# Refining a minibinder against a bacterial glyoxalase-like protein

The target was a bacterial glyoxalase-like domain-containing protein, possibly a single domain of a longer chain. Its binding site combined an exposed beta strand with neighbouring helical residues and an acidic loop.

Target sequence: MPEPKTAKNRLHIDIRVPGHGGAEERWARIKTEAERLVRAGGTVVEEVDRHHVVMADPEGNEFCVGAAPAS

Starting minibinder, 74 residues: SPSIEIYAIPLKDGRTLYVLVLKDEEGELIQIELDRRPPPPSGPIPDLPPPEEDRVAFNVDGRIIDIRFYPDDQ

Predicted complex (target, then binder):
Amino acid sequence: MPEPKTAKNRLHIDIRVPGHGGAEERWARIKTEAERLVRAGGTVVEEVDRHHVVMADPEGNEFCVGAAPAS
Amino acid sequence: SPSIEIYAIPLKDGRTLYVLVLKDEEGELIQIELDRRPPPPSGPIPDLPPPEEDRVAFNVDGRIIDIRFYPDDQ
């Protein structure tokens, strides 16, 4: 099979940001982390239903930014 | 100076995947790189838990790095 850029991902990476709060606070944490990663050289590919953000590193490898509950 | 943390993940087919976590001088995450070839040695490699069959997860500076492995395209 040809190897398109998205098909090269035989693994999936999630960066999950722990925190407290309801849906608005959860989305805010996700957006804040995504903005930090953009400053570090990443690119936002898609914001998905205020649930997570799909990003790409400078080499085009896709990963997601989401949230986790605080322990 | 920027730093690199290297995590070694054994794959089911016997190869090792290296996850390189690049951080800036303040310790903030800059970049995650994936490499199937071993990187040059650059210090201690942290022990990771044995992988659950299709998943590994570890903490980096208060963030959870969760890596899931999908079957080969067939």
């Amino acid at each position: 099979m040809p190897e398109p850029k998205t098909a090269k991902n035989r693994l999936h990476i999630d960066i999950r940001v722990p925190g407290h709060g309801g849906a608005e606070e959860r989305w805010a944490r996700i957006k804040t982390e995504a903005e930090r990663l953009v400053r570090a050289g990443g690119t936002v590919v898609e914001e998905v239903d205020r649930h997570h953000v799909v990003m790409a590193d400078p080499e085009g490898n896709e990963f997601c930014v989401g949230a986790a509950p605080a322990s | 100076s920027p730093s690199i943390e290297i995590y070694a993940i054994p794959l089911k087919d016997g190869r090792t995947l290296y996850v390189l976590v690049l951080k800036d001088e303040e310790g903030e995450l800059i970049q995650i790189e994936l490499d199937r070839r071993p990187p040059p040695p650059s210090g201690p490699i942290p022990d990771l838990p044995p992988p659950e069959e299709d998943r590994v997860a570890f903490n980096v500076d208060g963030r959870i790095i969760d890596i899931r492995f999908y079957p080969d395209d067939q």

In the starting model, the binder's fifth strand paired with the target: binder I64, D66, R68 and Y70 made backbone hydrogen bonds to target R16, D14, H12 and R10, respectively. The binder's third strand lay against target L11, I13, A40 and P58.

Every structure and binding outcome here came from prediction, not experiment. Each step was built on and compared with the reference, meaning the best design so far, and its substitutions were carried forward only if it became the new reference.

## Step 1: E28R, E33R, Y70D

Together, E28R, E33R and Y70D were predicted to be strongly beneficial, and this design became the reference. Binder E33, on the third strand, had sat near the similarly negative target E59, and arginine turned that likely repulsion into a salt bridge. In a binder loop, D70 kept the backbone bond to target R10 but gave up the tyrosine's contacts with L11 and H12. Position 28 only grazed target R36 before and after.

Elsewhere, binder Q31 gained a hydrogen bond to target D57, binder L29 and I32 met target I15 and I13, and binder D72 lost its salt bridge to target R10. The charge reversal at 33 offered a plausible explanation for the gain, although it was not tested alone.

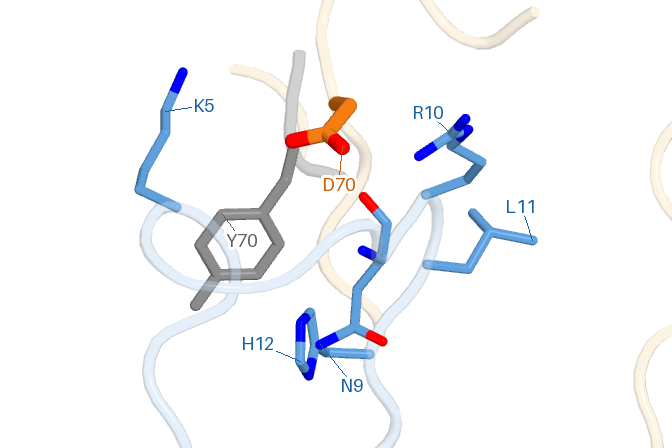
Y70D beside target R10, L11 and H12, with the old side chain in gray, the new one in orange and target residues in blue. Throughout, dashed lines are the polar contacts of just the one model drawn; the discussion ignores those that don't recur across predictions.

## Step 2: L17V, I64Q, D73W

The combination of L17V, I64Q and D73W was predicted to be neutral, so the reference stood. The shorter V17, on the second strand, lost contact with target L11, while W73 near the binder's end settled against target R10 and L11. Binder Q64 preserved both the backbone bond and the packing with target R16, suggesting that this position did not require isoleucine.

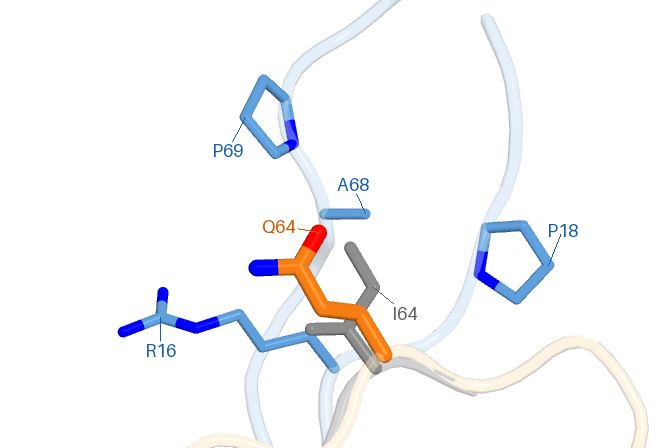
I64Q with target R16, P18, A68 and P69.

## Step 3: Q31W, G62Y, I67Q

Introducing Q31W, G62Y and I67Q was predicted to be strongly deleterious. The binder could no longer be placed reliably, leaving only the old contacts as clues. Binder Q31 had hydrogen-bonded to target D57, whereas G62 and I67 had just brushed target P18 and H12. Losing that bond, crowding a glycine loop or making a strand residue polar could each have contributed.

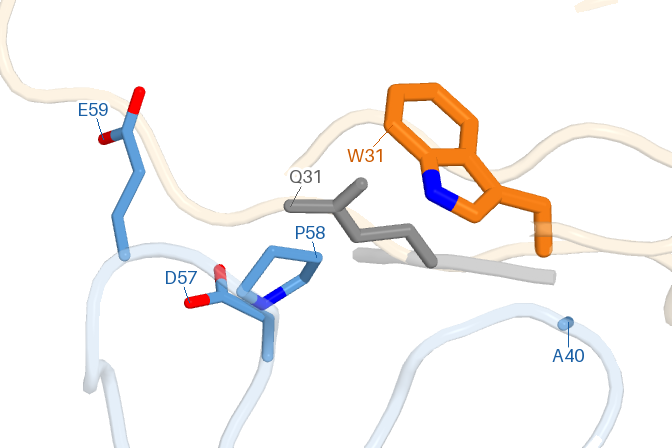
Q31W near target A40, D57, P58 and E59.

## Step 4: I30L, R33N, D61E

I30L, R33N and D61E were also predicted to be strongly deleterious, with no dependable bound model. Short, uncharged asparagine could not have reproduced the salt bridge from binder R33 to target E59. The other substitutions were conservative, at an isoleucine that had rested on target A40 and a loop aspartate at the fringe of target R36.

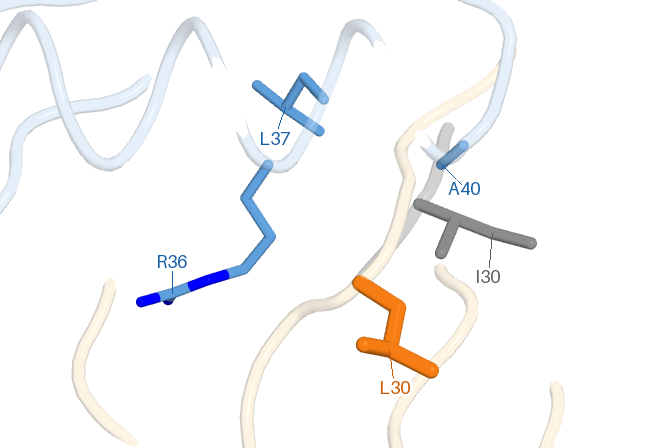
I30L alongside target R36, L37 and A40.

## Step 5: Q31D, R33Y, I65L

A strongly deleterious effect was predicted for Q31D, R33Y and I65L, and the binding arrangement became uncertain. Binder Q31 and R33 had engaged target D57 and E59, so adding a negative charge while removing a positive one probably suited this acidic patch poorly. I65L also reshaped a fifth-strand side chain that had contacted target I15.

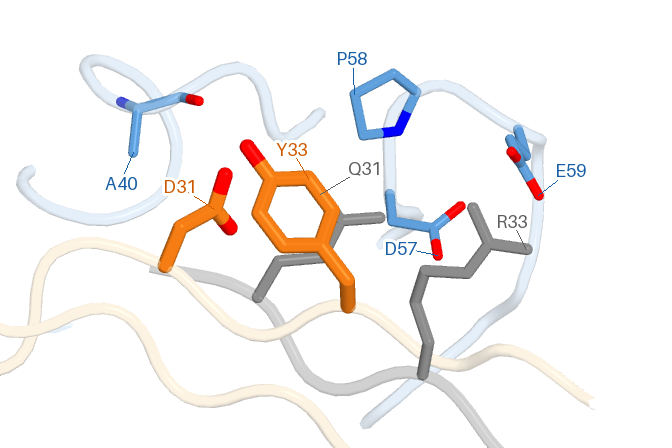
Q31D and R33Y with target D57, P58 and E59.

## Step 6: I30M, R36S, R63W

The set I30M, R36S and R63W was predicted to be strongly deleterious. On the fifth strand, W63 spread over target I15, V17, P18 and E33 but sacrificed the salt bridge to that glutamate. Binder M30 still met target A40, and binder position 36 had no stable contact in either form. Meanwhile, binder Q31 lost target D57, binder L17 lost target L11, and binder R55 approached the positive target R16. These changes may have outweighed the tryptophan's broader packing.

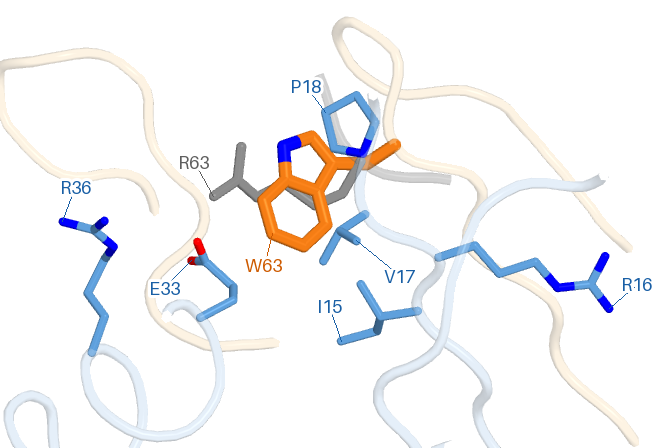
R63W among target I15, V17, P18 and E33.

## Step 7: Q31Y, L34M, D73Q

With Q31Y, L34M and D73Q, the predicted effect was strongly deleterious. Binder Y31 lay against target D57 and P58 without the glutamine's hydrogen bond, and binder I32 came away from target I13. M34 retained the contacts with target L11 and I13, while Q73 leaned on target R10. The losses pointed to a poorer fit of the third strand.

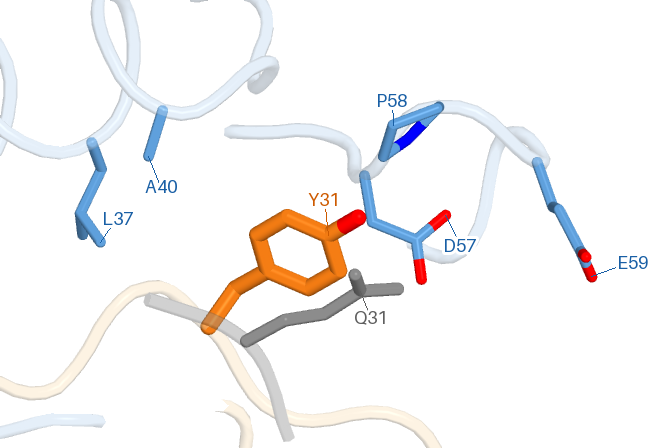
Q31Y near target A40, D57 and P58.

## Step 8: D66W, D70F, Q74K

D66W, D70F and Q74K were predicted to be strongly deleterious and yielded no trustworthy complex. Binder D66 had formed a salt bridge with target R16, despite lying near the negative target D14, and tryptophan removed that charge. Both replaced aspartates had taken part in the backbone pairing, which bulky rings may have disturbed. K74 also added positive charge at a position that had skimmed target R10.

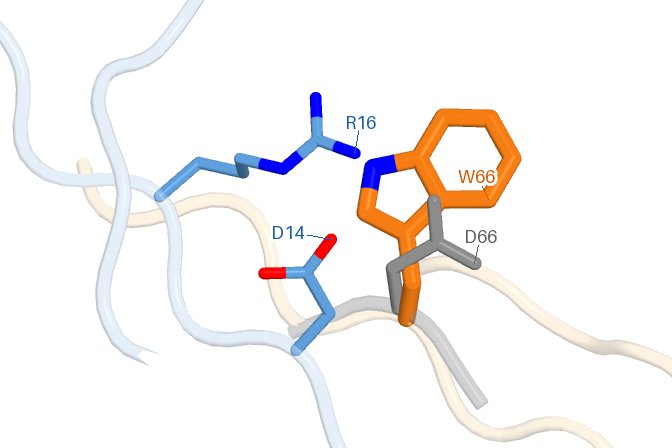
D66W with target D14 and R16.

## Step 9: I32V, R33I, D70Y

Combining I32V, R33I and D70Y was predicted to be strongly deleterious. Binder I33 lost the salt bridge to target E59, and V32 made only glancing contact with target I13 and D57. The restored Y70 kept its backbone bond to target R10 and contacted H12. The result was consistent with a preference for R33, D70 or both, without separating them from the valine.

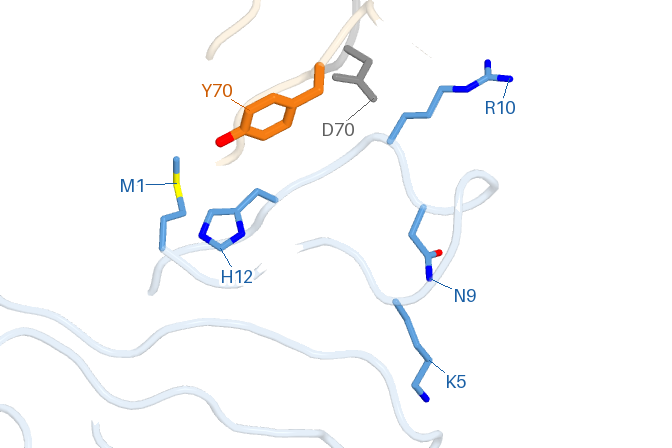
D70Y beside target K5, N9, R10 and H12.

## Step 10: R63L, I64V, I65V

The adjacent substitutions R63L, I64V and I65V were predicted to be neutral and were not retained. Binder L63 contacted target I15, V17 and E33, shedding both the salt bridge to E33 and the likely repulsion from target R36, effects that may have cancelled. V64 maintained the backbone bond to target R16. Binder positions 65 and 29 lost their packing with target I15, while Q31 gained a hydrogen bond to target E59.

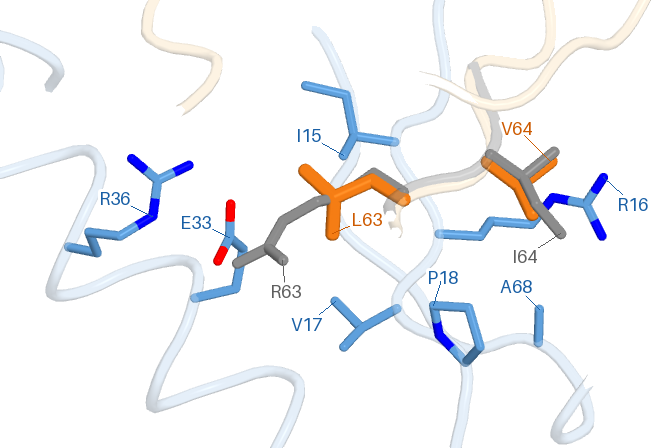
R63L and I64V with target I15, R16, V17, E33 and R36.

## Step 11: L29P, D61Y, G62V

For the loop substitutions L29P, D61Y and G62V, the prediction was strongly deleterious, with no reliable placement of the binder. L29 had touched target I15 and hydrogen-bonded through its backbone to target R36, while D61 and G62 had been peripheral. Adding proline and removing glycine both restrict backbone shape, so the loops may have been strained.

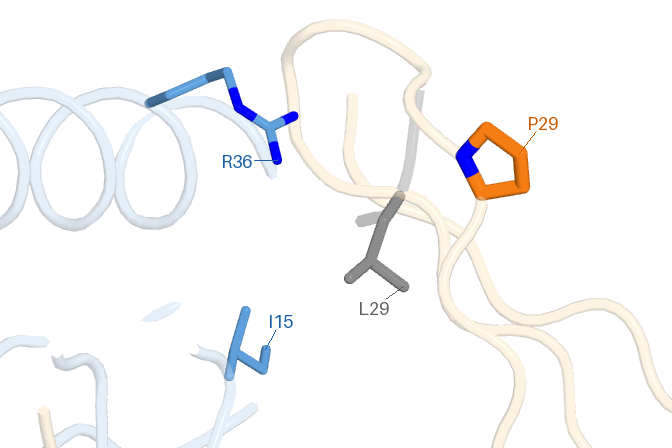
L29P laid onto the earlier design's pose, next to target I15 and R36.

## Step 12: L34F, I65M, D70Q

L34F, I65M and D70Q were jointly predicted to be strongly deleterious. In the reference, binder L34 had fitted against target L11 and I13, I65 against target I15, and D70 against target R10. Larger or longer side chains might have upset that fit, but the new model was too uncertain to show a cause.

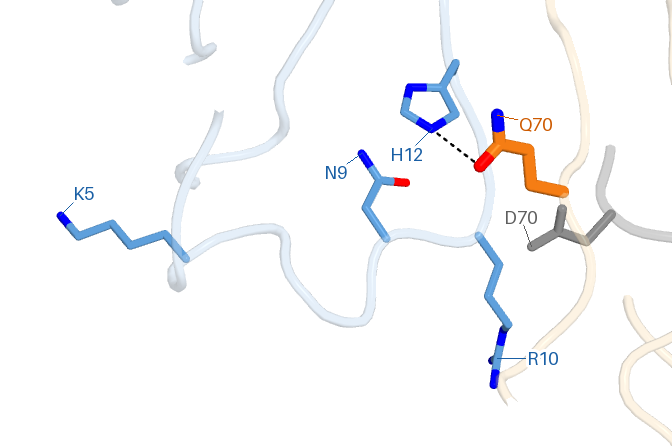
D70Q near target K5, N9, R10 and H12.

## Step 13: L29Y, R36L, R68N

Making L29Y, R36L and R68N was predicted to be strongly deleterious, and no credible binding mode emerged. Binder R68 had paired with and lain against target H12 while forming a salt bridge to target D14. Asparagine lacked the reach and charge for that bridge. Y29 added bulk where leucine had met target I15, whereas binder R36 had held no lasting contact.

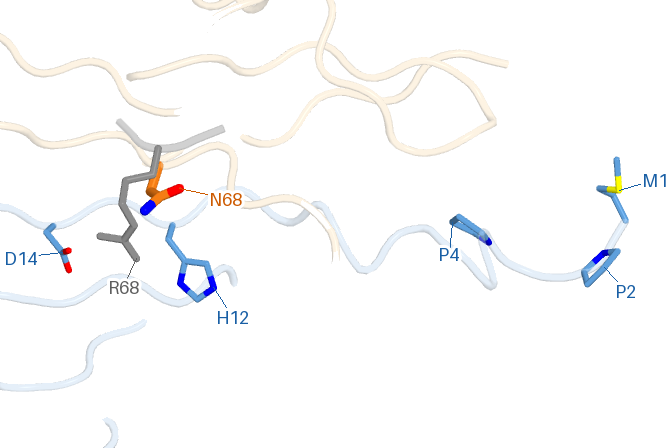
R68N with target P4, H12 and D14.

## Step 14: Q31W, R36G, R55Y

Q31W, R36G and R55Y were predicted to be deleterious. Binder W31 covered a broad target patch including L37, A40, P58 and F63, but its hydrogen bond to D57 was gone, as was binder I30's contact with target A40. Binder positions 36 and 55 had no persistent contacts before or after. The extra aromatic packing apparently did not repay what was lost.

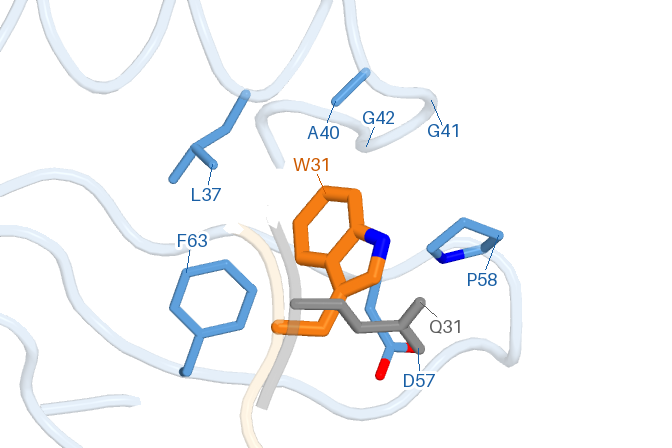
Q31W among target L37, A40, D57, P58 and F63.

## Step 15: I32V, G43A, D47Q

The set I32V, G43A and D47Q was predicted to be beneficial, and all three entered the new reference. Binder V32 still rested on target I13, and loop positions 43 and 47 had no stable target contacts in either design. Binder L29 and I65 actually lost their packing with target I15, so the contacts did not explain the gain. I32V had also appeared in step 9, a reminder that a group's outcome need not apply to each member.

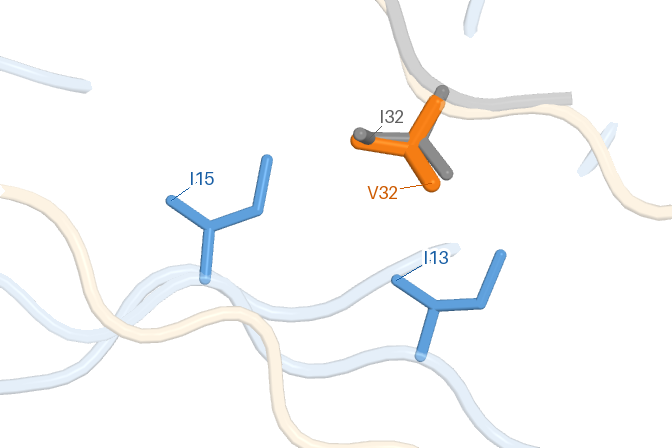
I32V beside target I13 and I15.

## Step 16: I30Y, L34F, R63A

Against the updated reference, I30Y, L34F and R63A were predicted to be strongly deleterious. Binder Y30 left target A40 and only brushed L37, while F34 kept the contacts with target L11 and I13. A63 lost both the packing with target I15 and the salt bridge to target E33. Unlike leucine in step 10, alanine offered little surface in exchange, which may have contributed.

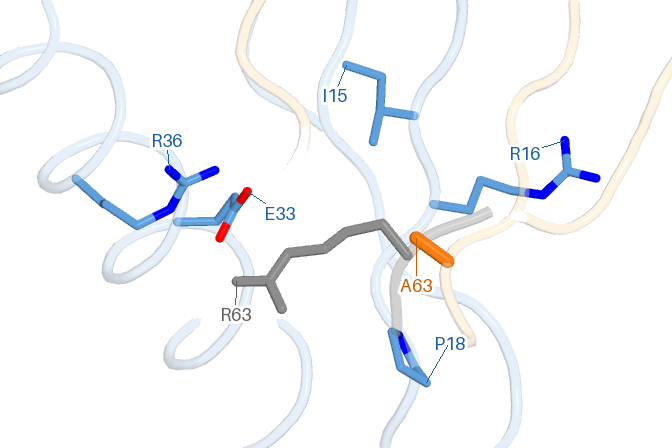
R63A with target I15, R16, P18 and E33.

## Step 17: I64F, I65F, F69I

A strongly deleterious outcome was predicted for I64F, I65F and F69I, and the binder's position was left unresolved. Binder I64 had paired with target R16, I65 had grazed target D14, and F69 had contacted target L11. Two adjacent rings may have crowded one end of the fifth strand while a smaller side chain reduced packing at the other.

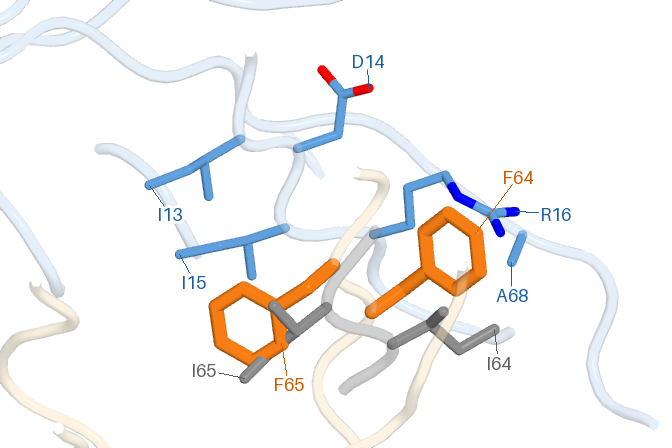
I64F and I65F laid onto the earlier design's pose, with target I13, D14, I15 and R16.

## Step 18: L29A, Q31F, D70Y

Together, L29A, Q31F and D70Y were predicted to be deleterious. Binder A29 and Y70 preserved the backbone bonds to target R36 and R10, and binder D24 gained a salt bridge with target R36. F31 reached target L37, A40 and F63 but could not hydrogen-bond to D57 through its side chain. As in step 14, wider packing seemed a poor trade for that polar contact.

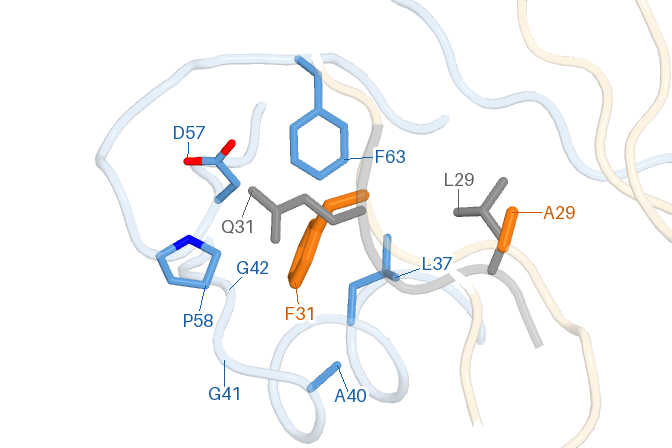
Q31F and L29A with target L37, A40, D57, P58 and F63.

## The resulting design

The best design came from step 15 and carried E28R, I32V, E33R, G43A, D47Q and Y70D. Relative to the start, these substitutions were together predicted to be strongly beneficial, and the interface was modelled with confidence.

Final sequence: SPSIEIYAIPLKDGRTLYVLVLKDEEGRLIQVRLDRRPPPPSAPIPQLPPPEEDRVAFNVDGRIIDIRFDPDDQ

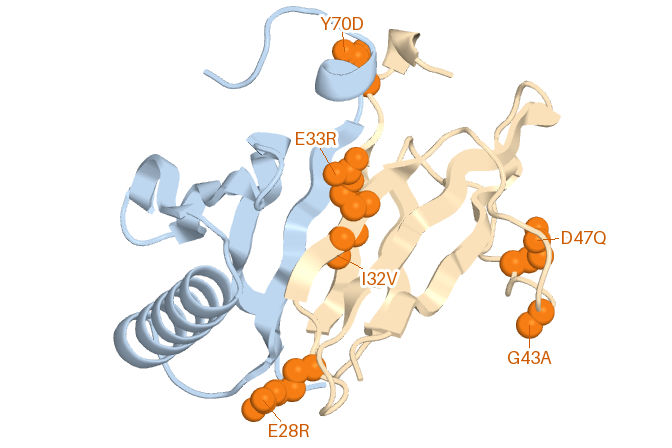
The final complex, with the target in pale blue, the binder in pale orange and side chains that differ from the start as orange spheres.

## What the predictions favored

Because substitutions always came in groups, the preferences at single positions remained inferences. The predictions favored a binder that paired its backbone at 64, 66, 68 and 70 with target R16, D14, H12 and R10. Along that stretch, binder D66 supplied a charge opposite to target R16, and R68 laid a long side chain against target H12. Aspartate was favored at 70, where every set that replaced it fared worse.

At the target's acidic loop, the favored partners were binder Q31, hydrogen-bonding to D57, and binder R33, forming a salt bridge with E59. Around them, modest aliphatic side chains suited the nonpolar surface: binder I30 on target A40, V32 on target I13, and L34 on target L11 and I13. Binder L17 and F69 also covered target L11. There was some latitude for leucine at binder position 63, glutamine or valine at 64, and valine at 65.

The predictions argued against aromatic or acidic residues at binder position 31, loss of the positive charge at 33, added bulky rings along the pairing strand, and larger residues in place of G62. Overall, they favored matched charges, hydrogen bonds and compact packing over simply covering more of the target.